Client: The target is a UPF0033 domain-containing protein from Piscirickettsiaceae: MTPTDNTDQNANPLFVDARGLKCPMPVIKLQQAIRQLKNGSEIASKTSRDTCQIIMACTDAGAPKDIESWCRVNRHTFLGCEPADDGYQCRIEVTL

The starting antibody Fv, numbered sequentially along each chain, is: VH: EVQLQQSGPGLVKPSQTLSLTCAISGDSISAEFSFWNWIRQSPSRGLEWLGRTYLRDSWENDYAVSVKSRITINPDTSKNQFSLQLNSVTPEDTAVYYCARQSLGADGGEYTFGVDVWGQGTMVTVSS VL: QAVVTQPASVSGSPGQSITISCTGTSSDAGRMDYVSWYQQHPGKAPKLIIYEFSIRLSGISYRFSGSKSGNTASLTISGLQAEDEANYYCSSYSSGISFGGGTKVTVL

Modelled complex:
Amino acid sequence: MTPTDNTDQNANPLFVDARGLKCPMPVIKLQQAIRQLKNGSEIASKTSRDTCQIIMACTDAGAPKDIESWCRVNRHTFLGCEPADDGYQCRIEVTL
Amino acid sequence: EVQLQQSGPGLVKPSQTLSLTCAISGDSISAEFSFWNWIRQSPSRGLEWLGRTYLRDSWENDYAVSVKSRITINPDTSKNQFSLQLNSVTPEDTAVYYCARQSLGADGGEYTFGVDVWGQGTMVTVSS
Amino acid sequence: QAVVTQPASVSGSPGQSITISCTGTSSDAGRMDYVSWYQQHPGKAPKLIIYEFSIRLSGISYRFSGSKSGNTASLTISGLQAEDEANYYCSSYSSGISFGGGTKVTVL
Repeated sequence: MTPTDNTDQNANPLFVDARGLKCPMPVIKLQQAIRQLKNGSEIASKTSRDTCQIIMACTDAGAPKDIESWCRVNRHTFLGCEPADDGYQCRIEVTL
Repeated sequence: EVQLQQSGPGLVKPSQTLSLTCAISGDSISAEFSFWNWIRQSPSRGLEWLGRTYLRDSWENDYAVSVKSRITINPDTSKNQFSLQLNSVTPEDTAVYYCARQSLGADGGEYTFGVDVWGQGTMVTVSS
Repeated sequence: QAVVTQPASVSGSPGQSITISCTGTSSDAGRMDYVSWYQQHPGKAPKLIIYEFSIRLSGISYRFSGSKSGNTASLTISGLQAEDEANYYCSSYSSGISFGGGTKVTVL
């Protein structure tokens, strides 16, 4: 357990639920989340925040690789995927 | 410009196998994030998705539950084509059959992931 | 039974606006996570006009607009013209493509 950041500049990651969805819906959900973060960044630009994380829950076994490939093509940082109870949790870092 | 050209017989007898081929021009069947679909249309069922093939590490197939036991979709990378085989057909399989592309290709830099390219359609009648 | 539902027909006079609904069911196949709209004239393949609820494909008239509210997506055609007379289909996507039953648009 790490100490929590205590500033507005370190907002919680955006959680995206793509469980039960097949290729390529996890990637589409990722793009939708990125749009949401960029719109929020325009509102939050006064807080000096320059990155945000997305945590994606997914169950499609191919989703981790699809997400990694999408991040590479679109120049987002893929931080990795870890097994979870019913699938995977993947982390992506978006520069705002 | 991506185009899809269908070929195959328009008349099939009951209990036989319906076979169709879709030739792709202007795109590679192996393109990343491109999905190659078969869809059919009839007055009684409307538009009905049958299945798709696409390349990840290896070729993947997804089939509609309604036809999963009878359908095979095969890519042919050397000919840049993909096929539909539907076994044990009945008159209820009579329809216009379309091959179709679905891709995460950019339209102004965004995903479209609609079915944006359609073959010309093949009317297939299942009749004795 | 279709997992997304559309009205069978909608009509309007030239210059008017019409709206076609597409409503998902509560099942997984009726998820409204991604909706597209297609126009089909007789004897032709369907043509994609709107993707991701509201985004017009390049070259599609601004008279076509899409929206979503709750579990219902809508296609609106403003400034109705004779060439808009066609069948219109919505689709939803989750693990495959689910098409609506189609809506016949008649221009009076």

Consultant: All structures and binding outcomes here are computed, and none has been tested experimentally.

Client: Round one puts serine in place of heavy Phe33, which lies against target Asp66 and Ser69, and leucine in place of light Asp33, which pairs with target Lys29. What happens?

Consultant: Predicted binding is about the same, so the start remains the incumbent. The antibody repositions, with Ser33 meeting target Val73 and Leu33 meeting Leu21 and Met25. New greasy contacts may offset the lost salt bridge.

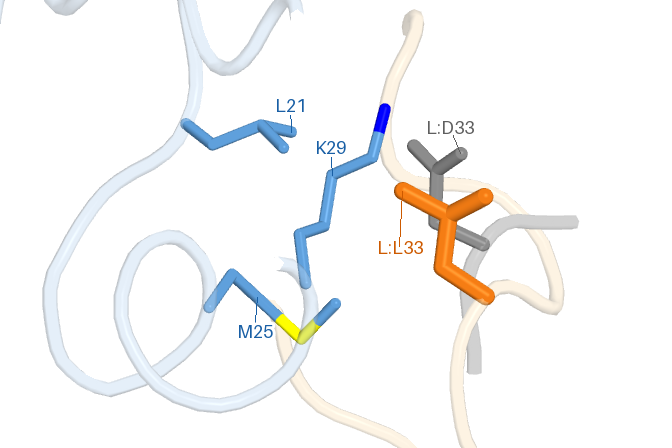
Leucine in place of light Asp33 near target Leu21, Met25 and Lys29, with the old side chain gray, the new orange and the target blue. These views use one predicted model apiece and draw its polar contacts as dashes; the discussion ignores those that don't recur across predictions.

Client: What about lysine in place of heavy Ala106 and valine in place of heavy Thr112? Neither CDR-H3 residue consistently touches the target.

Consultant: This design is predicted to bind better and becomes the incumbent. The new side chains also lack lasting contacts, though heavy Phe33 gains one with target Pro24. Loop shape could be involved, but neither swap can be credited alone.

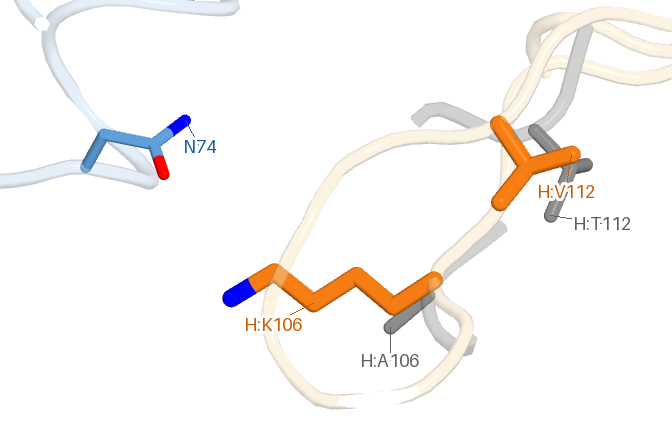
Lysine in place of heavy Ala106 and valine in place of heavy Thr112, with target Asn74.

Client: And arginine in place of heavy Ser58, with leucine in place of heavy Asp107? Again, neither has a regular target partner.

Consultant: The pair is predicted to bind better, giving a new incumbent that carries all four swaps. Neither newcomer engages the target. Elsewhere, heavy Glu110 gains target Gln31 and light Arg31 hydrogen-bonds to Asp17's backbone, while other contacts disappear. The benefit seems indirect.

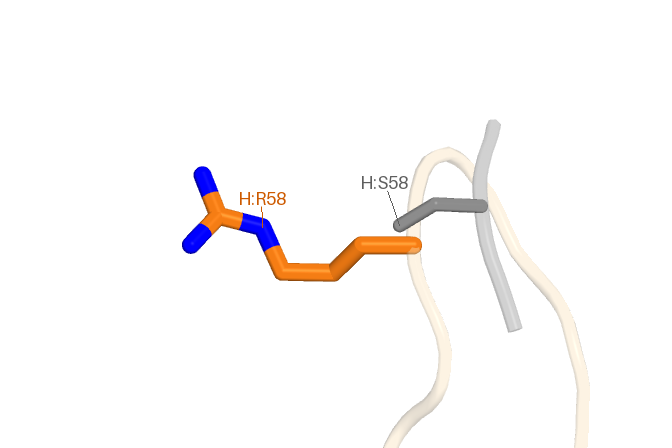
Arginine in place of heavy Ser58, with no target residue near enough to draw.

Client: Next is aspartate in place of heavy Phe35, which covers target Cys23 and Pro24, and threonine in place of light Asp33, Lys29's partner.

Consultant: That is predicted to bind worse, and the incumbent stays. Asp35 only grazes Cys23 and Pro24, while Thr33 loses the salt bridge but keeps a backbone hydrogen bond to target Gln32. A small charged group probably covers that nonpolar patch poorly.

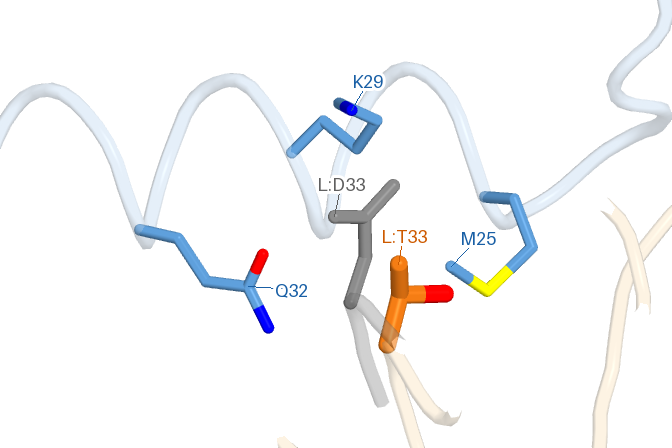
Threonine in place of light Asp33, with target Met25, Lys29 and Gln32.

Client: Suppose threonine in place of light Asp33 comes instead with valine in place of heavy Phe113, which rests on target Pro24?

Consultant: Predicted binding hardly moves, so neither is kept. Val113 still reaches Pro24, and Thr33 touches Lys29. The salt bridge looks dispensable, which points to Asp35 as the previous round's likelier problem.

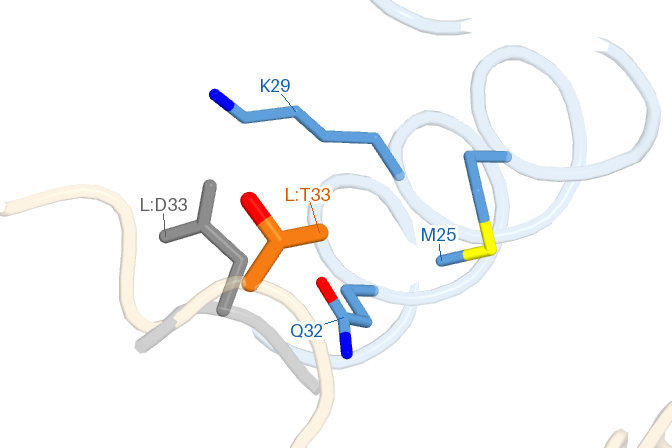
Threonine in place of light Asp33, beside target Met25, Lys29 and Gln32.

Client: How about aspartate in place of heavy Arg52, which hydrogen-bonds to target Cys23's backbone, and leucine in place of light Tyr34, which contacts Met25 and Ile28?

Consultant: The incumbent holds, as this variant is predicted to bind worse. Leu34 keeps both helix contacts, but Asp52 loses its hold and the antibody sits differently. Aspartate is short and cannot donate arginine's hydrogen bond, a plausible cause, though leucine may contribute.

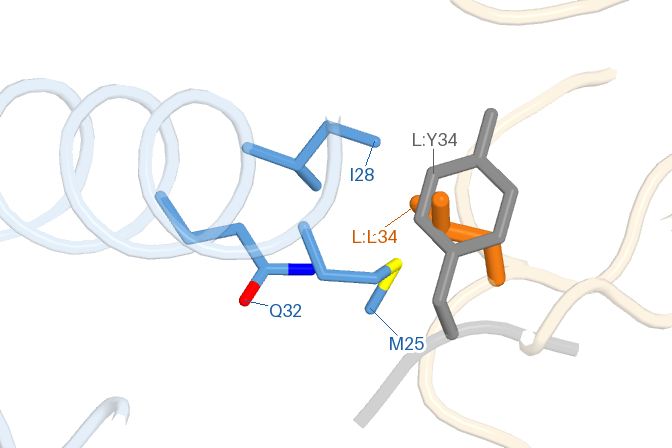
Leucine in place of light Tyr34, with target Met25, Ile28 and Gln32.

Client: Now asparagine in place of heavy Lys106, which has no fixed partner, and tyrosine in place of light Ser95, which brushes target Gly20 and Lys22.

Consultant: The prediction is essentially level, and both are set aside. Tyr95 leans on Lys22 without evident benefit. Asn106 stays unengaged, suggesting that lysine's charge is not essential there.

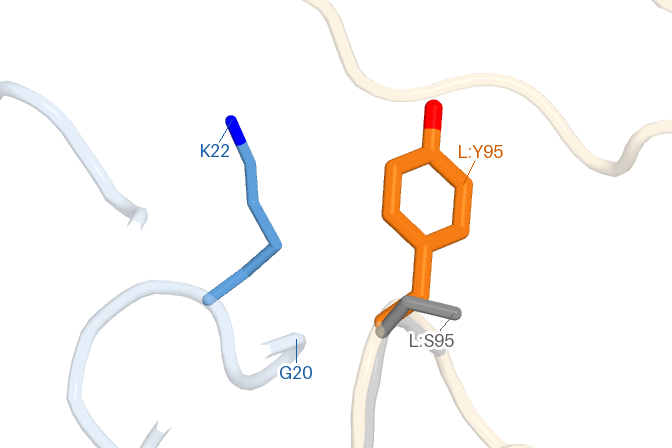
Tyrosine in place of light Ser95, near target Gly20 and Lys22.

Client: What of methionine in place of heavy Phe35, over target Cys23 and Pro24, and tyrosine in place of heavy Leu104, also on Pro24?

Consultant: They are predicted to bind worse and are dropped. Met35 keeps both contacts, and Tyr104 adds Cys23 and Val27, yet heavy Glu110 loses target Gln31 and Arg35. The bulkier tyrosine may displace CDR-H3, or flexible methionine may fit less snugly than a ring.

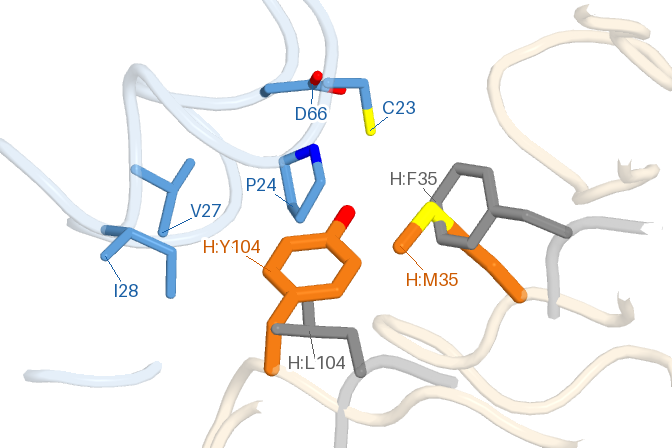
Tyrosine in place of heavy Leu104 and methionine in place of heavy Phe35, with target Cys23, Pro24 and Val27.

Client: Take tyrosine in place of heavy Arg56, which forms salt bridges with target Asp60 and Asp66, and lysine in place of heavy Glu110, which forms one with Arg35.

Consultant: Binding is predicted to be worse, leaving the incumbent standing. Tyr56 hydrogen-bonds to Asp66, but the salt bridges vanish, and Lys110 brings positive charge next to Arg35. Both swaps spoil charge matching, so either could be responsible.

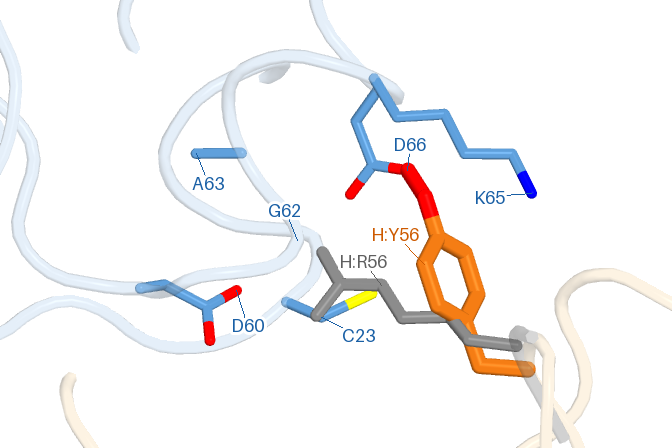
Tyrosine in place of heavy Arg56, with target Cys23, Asp60 and Asp66.

Client: And isoleucine in place of heavy Phe113, on target Pro24, with asparagine in place of light Ser95, at the fringe of Gly20 and Lys22?

Consultant: There is no real predicted change, and no new incumbent. Ile113 retains Pro24, and Asn95 remains peripheral. As with valine, a nonpolar side chain seems sufficient at 113.

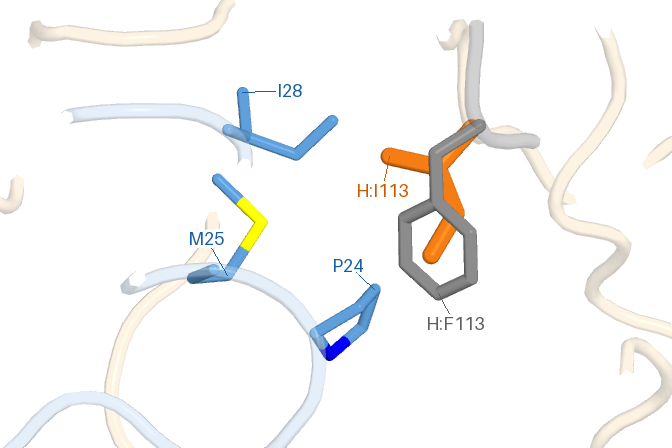
Isoleucine in place of heavy Phe113, with target Pro24, Met25 and Ile28.

Client: Then methionine in place of light Tyr93, which sits against target Met25, and glutamine in place of the peripheral light Ser95?

Consultant: This pair is predicted to bind worse, so it is discarded. Gln95 gains Lys22 and a hydrogen bond to Gly20's backbone, but Met93 scarcely reaches Met25. Since position 95 tolerates other swaps, losing tyrosine's broad ring is the likelier cause.

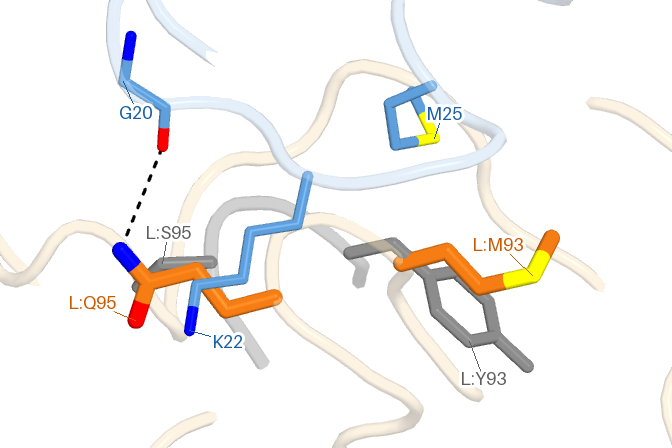
Glutamine in place of light Ser95 and methionine in place of light Tyr93, with target Gly20, Lys22 and Met25.

Client: What comes of leucine in place of heavy Tyr54, which touches target Cys23, and valine in place of the unengaged heavy Lys106?

Consultant: It is a predicted tie, and the incumbent continues. Leu54 preserves the Cys23 contact, so nonpolar bulk may be enough. Val106 finds no lasting partner either.

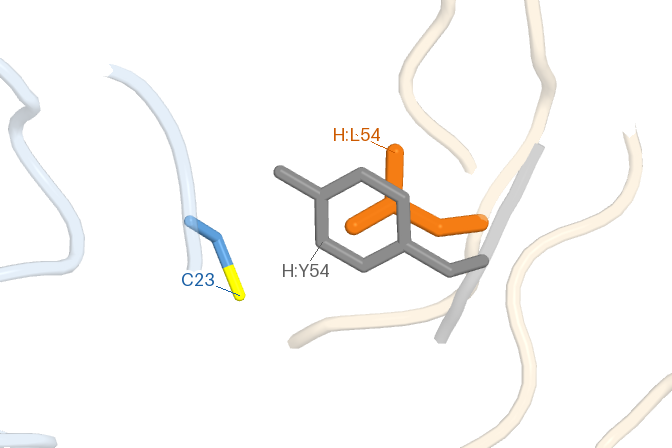
Leucine in place of heavy Tyr54, beside target Cys23.

Client: Consider lysine in place of that same heavy Tyr54, with phenylalanine in place of light Tyr34, over target Met25 and Ile28.

Consultant: That combination is predicted to bind far worse and is rejected. Phe34 keeps both contacts, whereas Lys54 leaves Cys23 and only skims Asp66. A charge replacing nonpolar cover is the natural suspect. However, both variants lacking Tyr34 fall behind, so its hydroxyl may matter too.

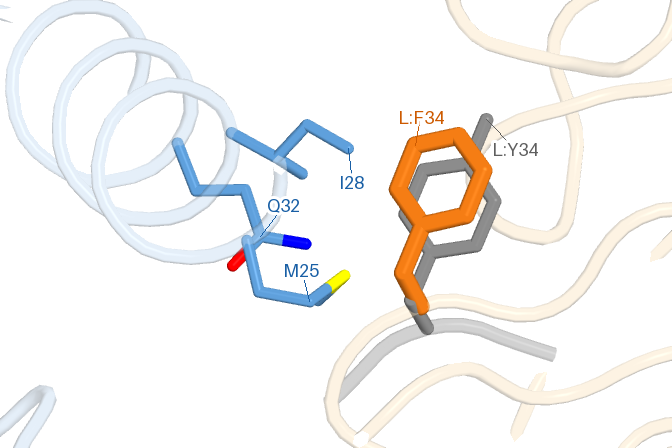
Phenylalanine in place of light Tyr34, with target Met25, Ile28 and Gln32.

Client: Next, glutamate in place of heavy Phe113, on target Pro24, and glutamine in place of light Arg31. That arginine touches Leu21 and bonds to Asp17's backbone, but lies near the like-charged Lys29.

Consultant: The result is predicted to bind worse, so neither goes forward. Glu113 trades Pro24 for Ile28, Gln31 disengages, and light Ser94 loses its backbone bond to target Lys22. Charge on a greasy surface and the lost arginine contacts could each outweigh any relief from repulsion.

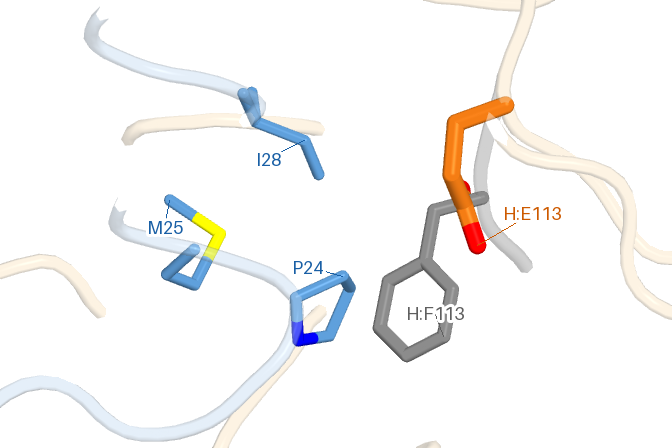
Glutamate in place of heavy Phe113, with target Pro24, Met25 and Ile28.

Client: And isoleucine in place of heavy Leu104, on target Pro24, with glutamine in place of light Ser94, whose backbone bonds to Lys22's?

Consultant: Predicted binding is much the same, and the incumbent stays. Ile104 keeps Pro24, while Gln94 adds Leu21 and retains the bond, presumably because it needs only backbone atoms.

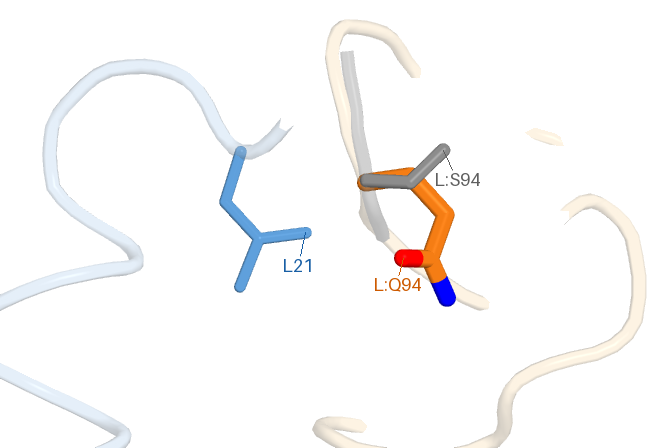
Glutamine in place of light Ser94, beside target Leu21.

Client: Which design comes out on top?

Consultant: Round three's, with heavy Arg58, Lys106, Leu107 and Val112. It is predicted to bind better than the start, with moderate confidence in its interface. Its sequence is: VH: EVQLQQSGPGLVKPSQTLSLTCAISGDSISAEFSFWNWIRQSPSRGLEWLGRTYLRDRWENDYAVSVKSRITINPDTSKNQFSLQLNSVTPEDTAVYYCARQSLGKLGGEYVFGVDVWGQGTMVTVSS VL: QAVVTQPASVSGSPGQSITISCTGTSSDAGRMDYVSWYQQHPGKAPKLIIYEFSIRLSGISYRFSGSKSGNTASLTISGLQAEDEANYYCSSYSSGISFGGGTKVTVL

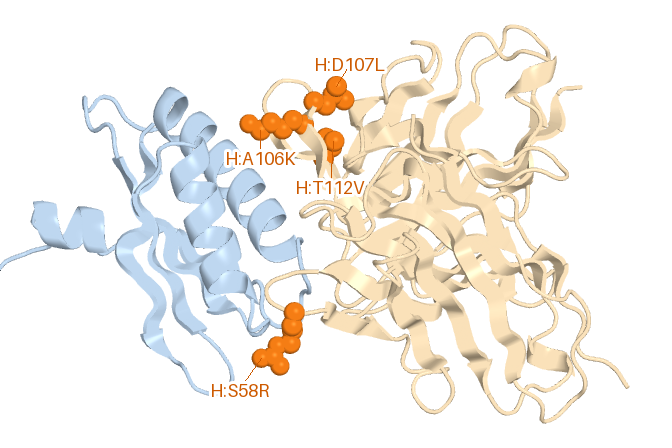
The final complex, with the target pale blue, the binder pale orange and side chains that differ from the start as orange spheres.

Client: So what does this target want?

Consultant: The predictions favor nonpolar cover over target Cys23, Pro24, Met25 and Ile28. That means keeping heavy Phe35 and light Tyr34 and Tyr93, with tyrosine or leucine at heavy 54, leucine or isoleucine at heavy 104, and phenylalanine, valine or isoleucine at heavy 113.

Around that patch, they favor heavy Arg52 and light Arg31 bonding to the target's backbone, heavy Arg56 facing Asp60 and Asp66, and heavy Glu110 facing Arg35. Light 33 and 95 and heavy 106 look permissive. Avoid putting charges on the nonpolar patch or reversing matched ones, and don't assume extra contacts help: both predicted gains come from positions with no lasting target contact. All swaps come in pairs, so these preferences remain inferences.